The starting design is a 93-residue minibinder that lays its second helix across a bacterial polymerase nucleotidyl transferase domain-containing protein, supported by its third and fourth helices and a loop. All structures and shifts in binding described here are computed, and none has been confirmed by measurement.

Target sequence: MADNKQQIFKLILDNKQAFRDLGANRVGLFGSFVRDEQVDNSDVDLLVEFLPGQKNYKNLLGVADLAEKLMGREVEVLTPQSVSPYIAPYIKKEIKYVQTA

Starting binder sequence: MSRRLDLLFDIVNYFIDLAREQPSKRTINIGQFIIDIIKDTAKEENEETEEVKRKIASAFAQLIEIGVSLPEGAGKGNVDNDKVFRMVDEVNQ

Modelled complex:
Amino acid sequence: MADNKQQIFKLILDNKQAFRDLGANRVGLFGSFVRDEQVDNSDVDLLVEFLPGQKNYKNLLGVADLAEKLMGREVEVLTPQSVSPYIAPYIKKEIKYVQTA
Amino acid sequence: MSRRLDLLFDIVNYFIDLAREQPSKRTINIGQFIIDIIKDTAKEENEETEEVKRKIASAFAQLIEIGVSLPEGAGKGNVDNDKVFRMVDEVNQ
């Protein structure tokens, strides 16, 4: 089970081919993990930028399922265009990206 | 409005209904993702009409409203992924 953002980044980087195969161009970490405020039952919050033609429901679920398997935590996945205007400014300030393609 | 857009609005309405019945962060987030897909599809099909824009805004507003009222610790919800895959398959035909 991932306990901090460094472990999350490592899991994504060590498995970047699998994320790329699901259409991920890059994966952003935000929320409690990126702020070092996570607790034992914290979700992992990811923002995924998909490669052209790869943004679809199957790939969204695939990224979430892969991340949950690797990290041992519940994962929530957003895309840049699905982000609510109420949380977008907070995400923009804190997000840290990992390239997967 | 195209058939593909009609079907996509049916999918987002399924998520809105599910979110109202059983609010969850997962259900709201997936609904907002389907709106992302609708925006792309409308642009690709040159269907960014006032009707489509109003429906997008209404669907997004409903999901945001449910989201701001979401109880702490709300679970994953009860998304029927097989149903959603069937609906998405119909969109792509």

On binder helix 2, Lys25 and Arg26 face the target's acidic Asp45, Glu68 and Glu76, Phe33 sits centrally, and Asp36 and Asp40 pair with target Lys55. Helix 3 rests on the target loop from Ser84 to Tyr86, while helix 4 meets target Tyr57. Each variant changes binder residues in the template, the best design so far, which stays in place unless a variant improves on it.

The first variant combines Phe33His and Asn81Glu. Phe33 packs against target Lys55, Asn56, Tyr57, Leu60 and Thr79, and Asn81 hydrogen-bonds to target Tyr57. The predicted binding call is a large loss. No reliable bound arrangement emerges, and the two effects cannot be separated.

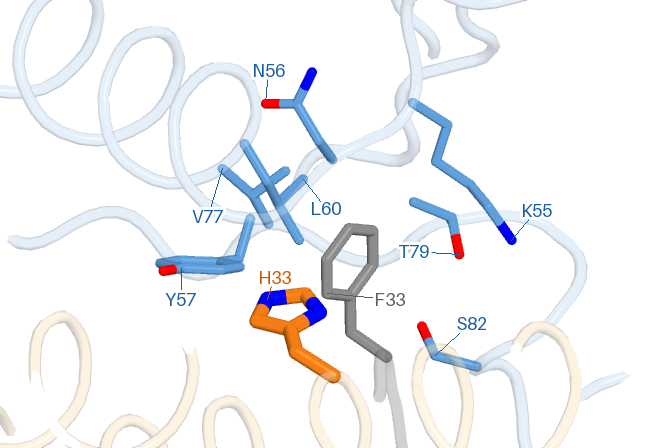
Phe33His, with the old side chain gray, the new one orange and target residues, including Tyr57 and Leu60, blue. The close-ups each come from a single predicted structure, whose polar contacts are dashed; the text goes by what most predictions agree on, which may be fewer bonds.

Arg26Glu comes with Val84Met. Arg26 forms salt bridges with target Glu68 and Glu76 and hydrogen-bonds to the backbone of target Val75, while Val84 touches target Tyr57. If we introduce both, we expect much looser binding. Neither new residue keeps a stable contact, and binder Lys25 loses its salt bridge. Charge repulsion plausibly contributes.

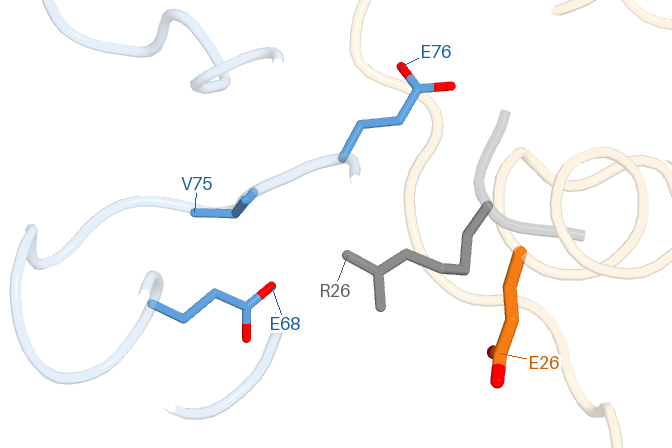
Arg26Glu beside target Glu68, Val75 and Glu76.

Phe9Ile alters a helix 1 residue with no lasting target contact, and Lys76Tyr replaces a loop lysine that pairs with target Glu68 and touches target Glu74. The pair is flagged for a large predicted affinity loss. The binder cannot be placed with confidence, perhaps because a useful charge is gone or its own fold is disturbed.

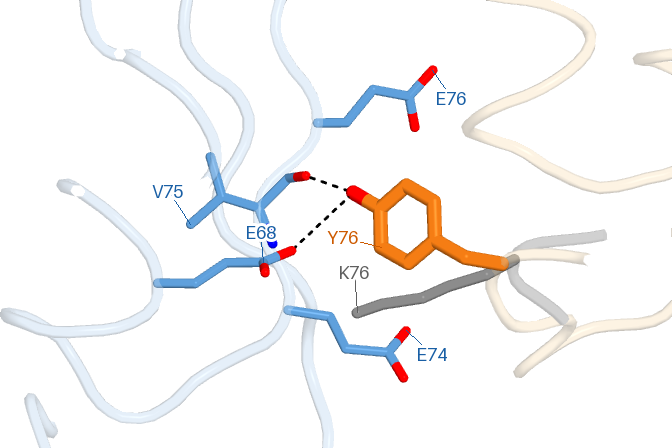
Lys76Tyr near target Glu68 and Glu74.

Phe33Ile alone replaces the ring lying among target Lys55, Tyr57 and Leu60. In the prediction, this variant seems to bind far less strongly than the template. No dependable complex results. Hydrophobicity is apparently insufficient here, since a shorter, branched side chain probably cannot fill the space of a flat ring.

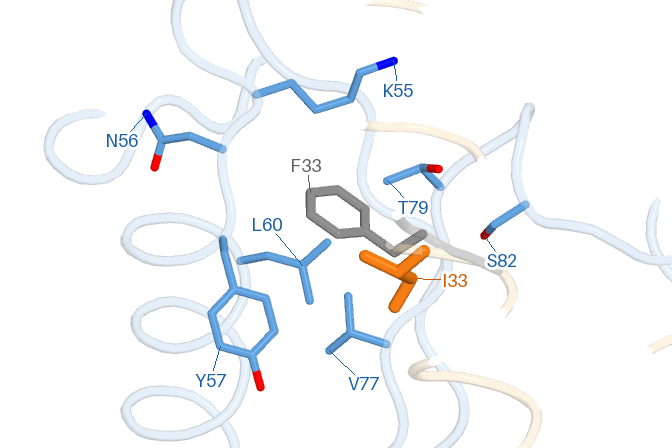
Phe33Ile among target Lys55, Tyr57, Leu60 and Thr79.

Asn81Met removes the helix 4 amide that hydrogen-bonds to target Tyr57. Introducing it is predicted to lower binding sharply. The binder's position becomes uncertain, suggesting that this site needs a compact polar group, which neither methionine nor the longer, charged glutamate supplies.

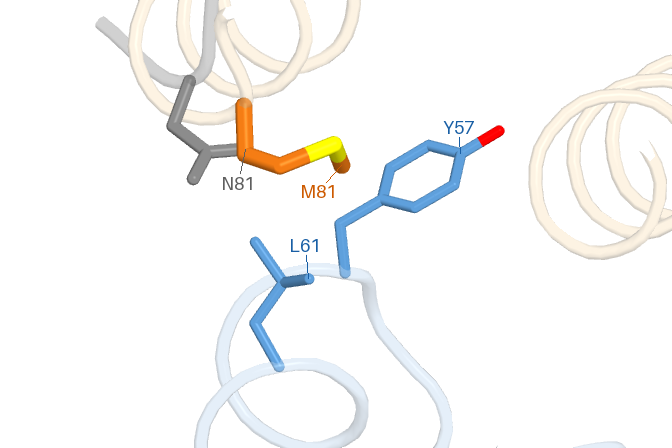
Asn81Met beside target Tyr57 and Leu61.

Asp36Asn is paired with Lys76Leu. Asp36 forms a salt bridge with target Lys55 and a hydrogen bond with target Thr79, while Lys76 pairs with target Glu68. The computed call is a large loss of binding. No convincing pose is found, and because each change removes a paired charge, either could be responsible.

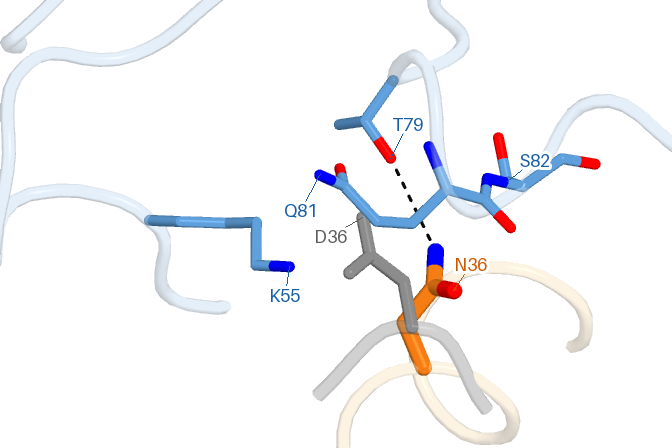
Asp36Asn with target Lys55, Thr79, Gln81 and Ser82.

Val84Met now appears alone, lengthening a small helix 4 side chain that rests on target Tyr57. If we make this change, the modelled result is much looser binding. Methionine still touches that tyrosine and binder Val88 joins it, so the contacts do not explain the loss. It follows that Arg26Glu cannot take sole blame for the earlier pair.

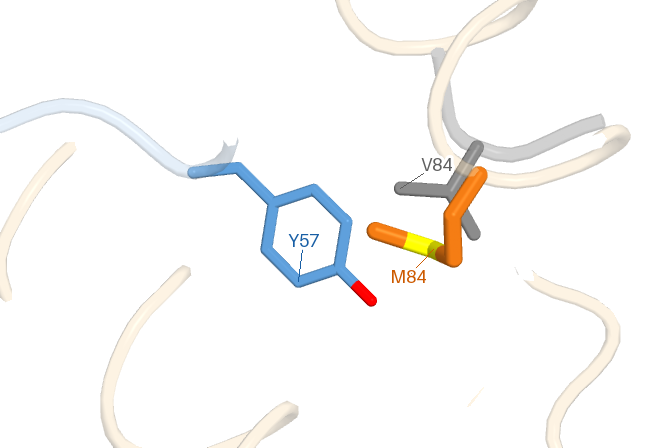
Val84Met against target Tyr57.

Val79Phe and Val84Trp enlarge two valines, one in a loop grazing target Tyr57 and the other packed against it. The prediction flags a large drop in affinity. Trp84 touches the tyrosine, Phe79 makes no stable contact, and binder Lys25 and Arg26 lose interactions while others form at target Gln81. The added bulk may shift the whole binder.

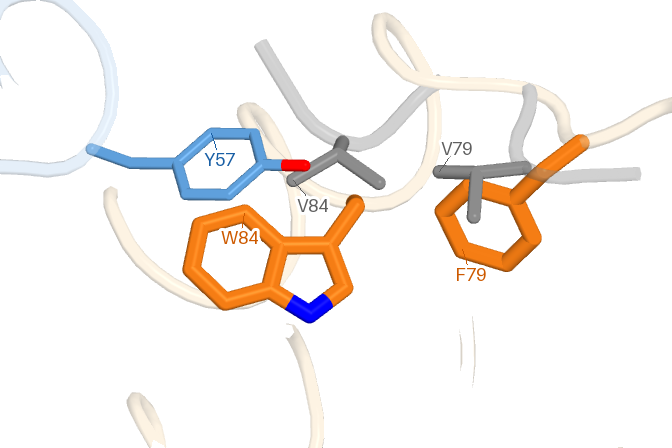
Val84Trp and Val79Phe with target Tyr57.

Lys39Arg and Phe85Met replace a lysine that brushes target Gln81 and a ring lying against target Tyr57, Lys58 and Leu61. As modelled, this variant seems to bind more strongly than the template, and both changes are carried forward. Arg39 hydrogen-bonds to the backbone of target Gln81, Met85 keeps the ring's partners, and binder Val88 reaches target Tyr57. The new bond or more adaptable packing could explain the gain.

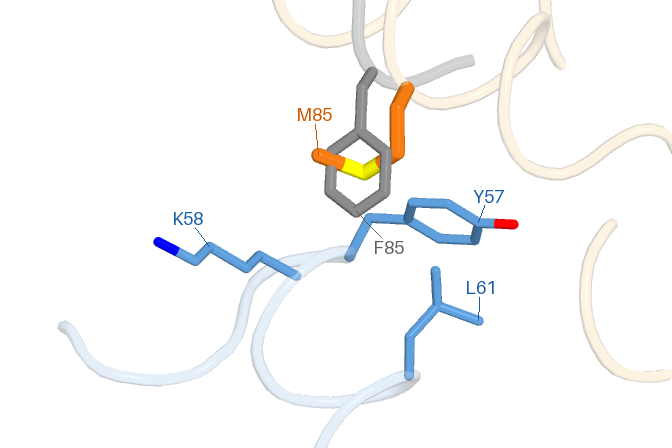
Phe85Met beside target Tyr57, Lys58 and Leu61.

Gln32Leu changes a helix 2 residue that touches target Ser82 and hydrogen-bonds to its backbone. Introducing it is expected to lower binding. Leucine keeps the packing but cannot form the bond, and binder Phe60 loses contact with the same serine. A polar side chain probably suits this loop better.

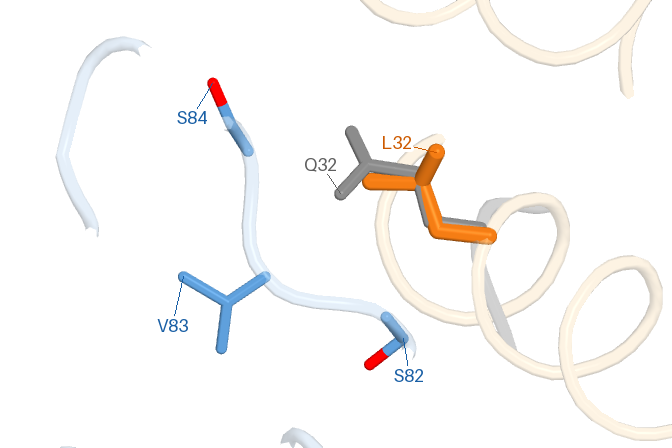
Gln32Leu near target Ser82, Val83 and Ser84.

Ile64His alters a helix 3 residue lying against target Ser84, Pro85 and Tyr86. The predicted binding call is a gain, and His64 enters the template. Histidine keeps only the tyrosine contact, but binder Ala61 now meets that ring too, and binder Phe60 reaches target Val83. Helix 3 may sit better along the loop, although some packing elsewhere is lost.

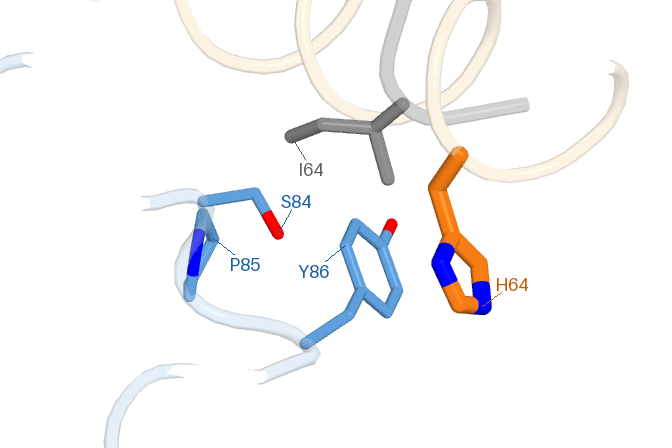
Ile64His with target Ser84, Pro85 and Tyr86.

Ile37Pro and Asp40Lys both lie near target Lys55, which Ile37 grazes and Asp40 holds in a salt bridge. If we introduce them, we expect far looser binding. Neither replacement keeps a steady contact, and binder Asp36 loses its hydrogen bond to target Thr79. Proline may distort helix 2, and the new lysine may repel the target's.

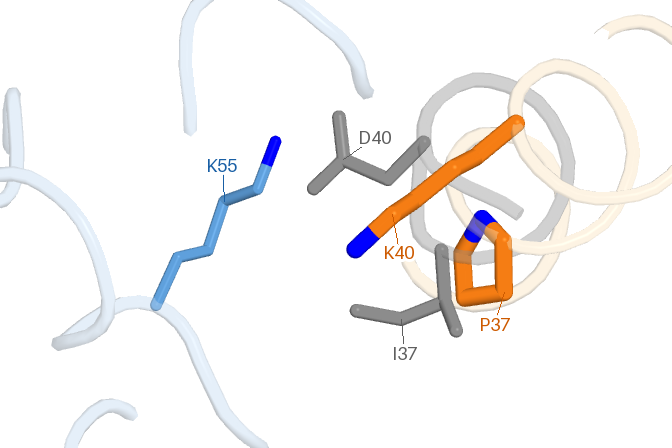
Asp40Lys and Ile37Pro near target Lys55.

Arg26Tyr replaces the arginine that engages target Glu68, Glu76 and the Val75 backbone. It is flagged for a large computed loss of affinity. Tyrosine only skims target Leu61 and Glu76. The salt bridges and backbone bond are gone, as they are with glutamate, suggesting that this acidic patch needs a long, positive side chain.

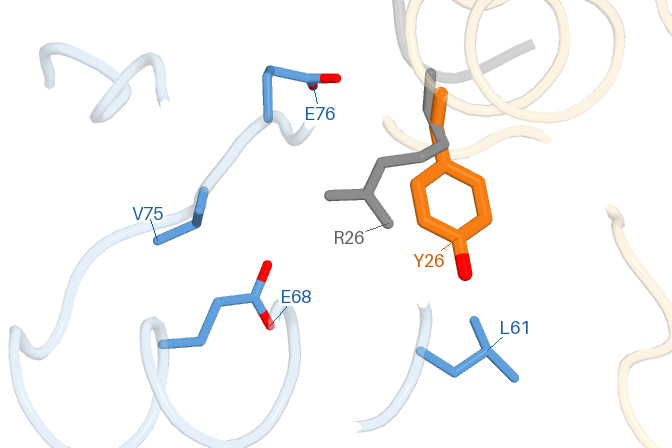
Arg26Tyr among target Leu61, Glu68, Val75 and Glu76.

Arg26Tyr is next combined with Phe33Leu, altering both the partner of those glutamates and the ring beside target Tyr57 and Leu60. The variant seems, by prediction, to bind far less strongly than the template. No trustworthy pose emerges. Since Arg26Tyr is already very costly alone, this says little about leucine.

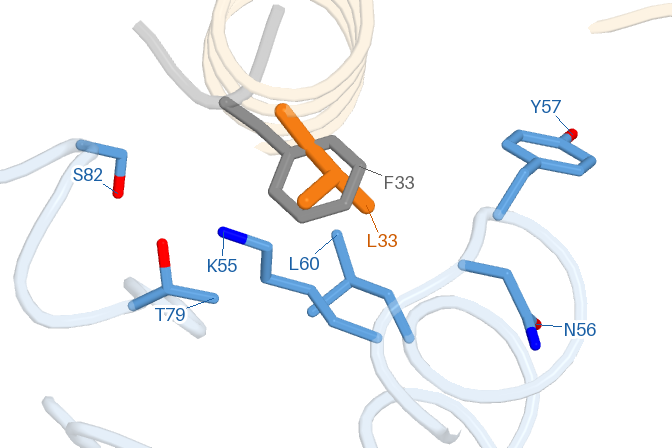
Phe33Leu beside target Lys55, Tyr57 and Leu60.

Ile34Phe changes a helix 2 residue with no stable target contact, while Arg39Lys restores lysine where arginine hydrogen-bonds to target Gln81. Introducing both is predicted to raise binding, and this variant becomes the template. Phe34 reaches target Tyr57, and Lys39 keeps the hydrogen bonds while also packing against the glutamine. The added aromatic contact is a plausible cause, though neither change is tested alone.

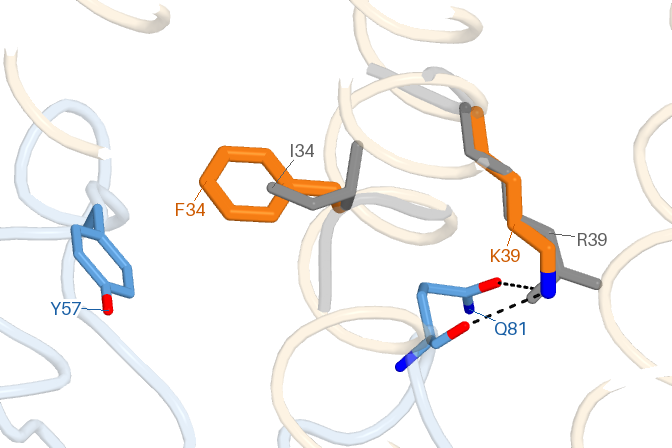
Arg39Lys and Ile34Phe with target Tyr57 and Gln81.

Lys25His accompanies Phe33Gln. In this template Lys25 forms salt bridges with target Asp43 and Asp45, and Phe33 still lies against target Tyr57 and its neighbours. The computed binding call is a large loss. The complex cannot be modelled reliably, and both the reduced charge and the missing phenyl ring may contribute.

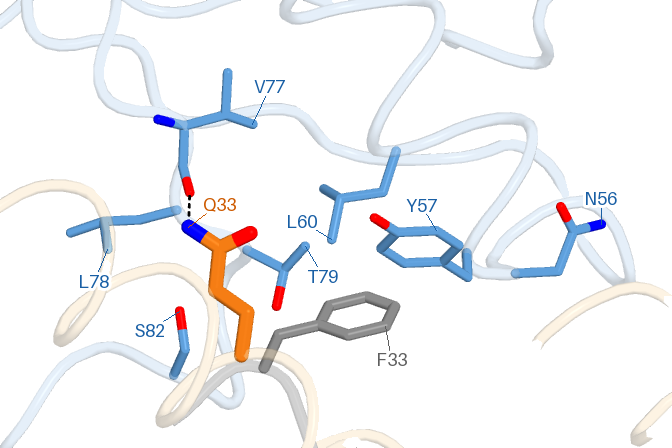
Phe33Gln among target Asn56, Tyr57, Leu60 and Thr79.

Asp36Pro replaces the aspartate that bonds with target Lys55 and Thr79 and touches target Gln81 and Ser82. If we introduce it, the expected result is much looser binding. Proline keeps only the latter packing, and nearby binder residues lose contacts. Removal of the carboxylate and strain in the helix are both likely reasons.

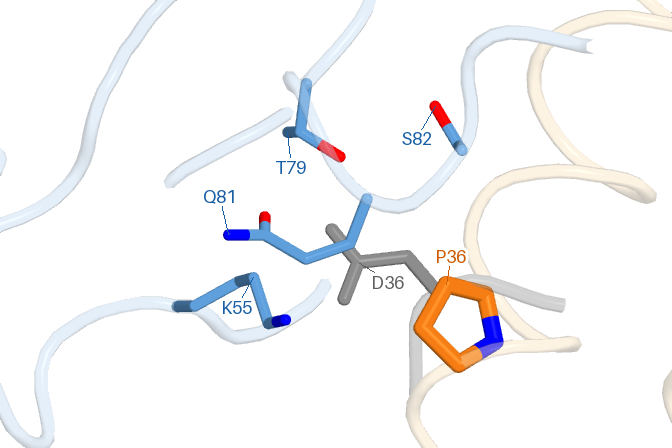
Asp36Pro beside target Lys55, Thr79, Gln81 and Ser82.

Gln32Leu and His64Val alter residues that now rest on target Ser82 and Tyr86, respectively. The prediction flags an affinity loss. Leu32 keeps its contact and Val64 touches target Ser84 and Tyr86, but binder Phe60 and Ala61 lose packing along that loop. Valine may undo the seating that histidine allows, although Gln32Leu is unfavorable alone in an earlier template.

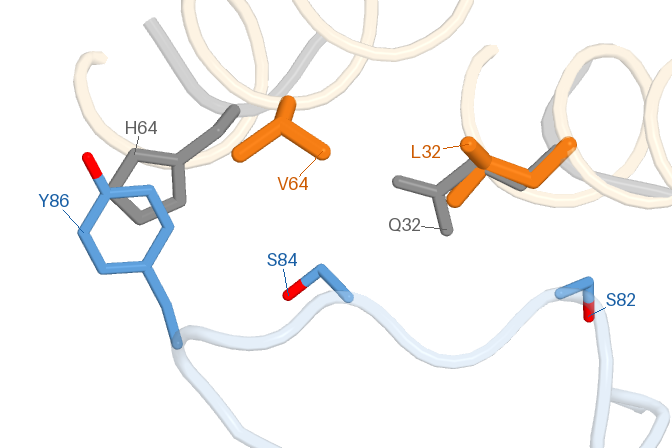
His64Val and Gln32Leu with target Ser82, Ser84 and Tyr86.

Ile30His changes a helix 2 residue packed against target Tyr57. Introducing it is predicted to leave binding about the same, so the template keeps isoleucine. Histidine retains the packing and adds a hydrogen bond to the tyrosine, whose benefit may be offset by the cost of taking a polar group out of water.

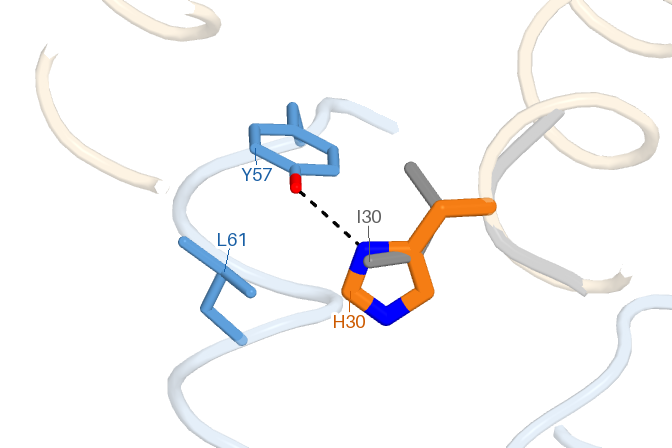
Ile30His near target Tyr57 and Leu61.

The best design overall carries Ile34Phe, Ile64His and Phe85Met, with position 39 back at lysine. It is predicted to bind far better than the starting design, and its interface is modelled with confidence.

Final binder sequence: MSRRLDLLFDIVNYFIDLAREQPSKRTINIGQFFIDIIKDTAKEENEETEEVKRKIASAFAQLHEIGVSLPEGAGKGNVDNDKVMRMVDEVNQ

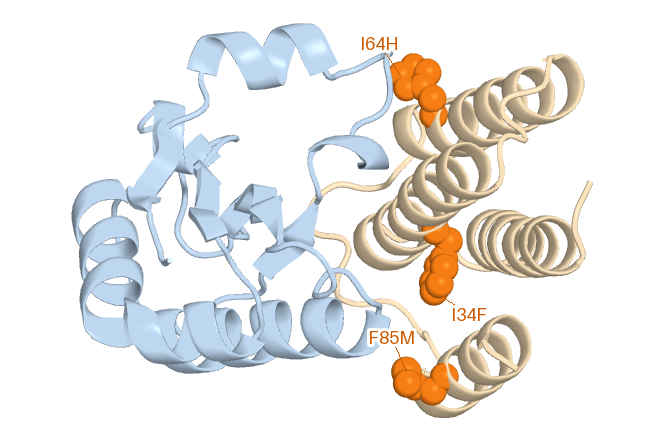
The final complex, with the target pale blue, the binder pale orange and the side chains that differ from the start as orange spheres.

Against this target, the predictions favor a helix 2 with matched charges on either side of an aromatic centre. Binder Lys25 and Arg26 supply positive charge to the acidic patch, Asp36 and Asp40 supply negative charge to target Lys55, and Phe33 fills the space between. Around target Tyr57 they favor a compact polar Asn81 and a small Val84, and they accept isoleucine or histidine at position 30. Phe34 and Met85 also pack there, though each arrives with a second change. Along the target loop from Gln81 to Tyr86, the preferred binder offers a polar Gln32, a long hydrogen-bond donor at position 39, and the rings of Phe60 and His64.

The predictions disfavor removing or reversing the paired charges, replacing Phe33, enlarging positions 81 or 84, and placing proline in helix 2. Nor do they reward contacts for their own sake, since a variant can touch more of the target and still be predicted to bind no better, or much worse.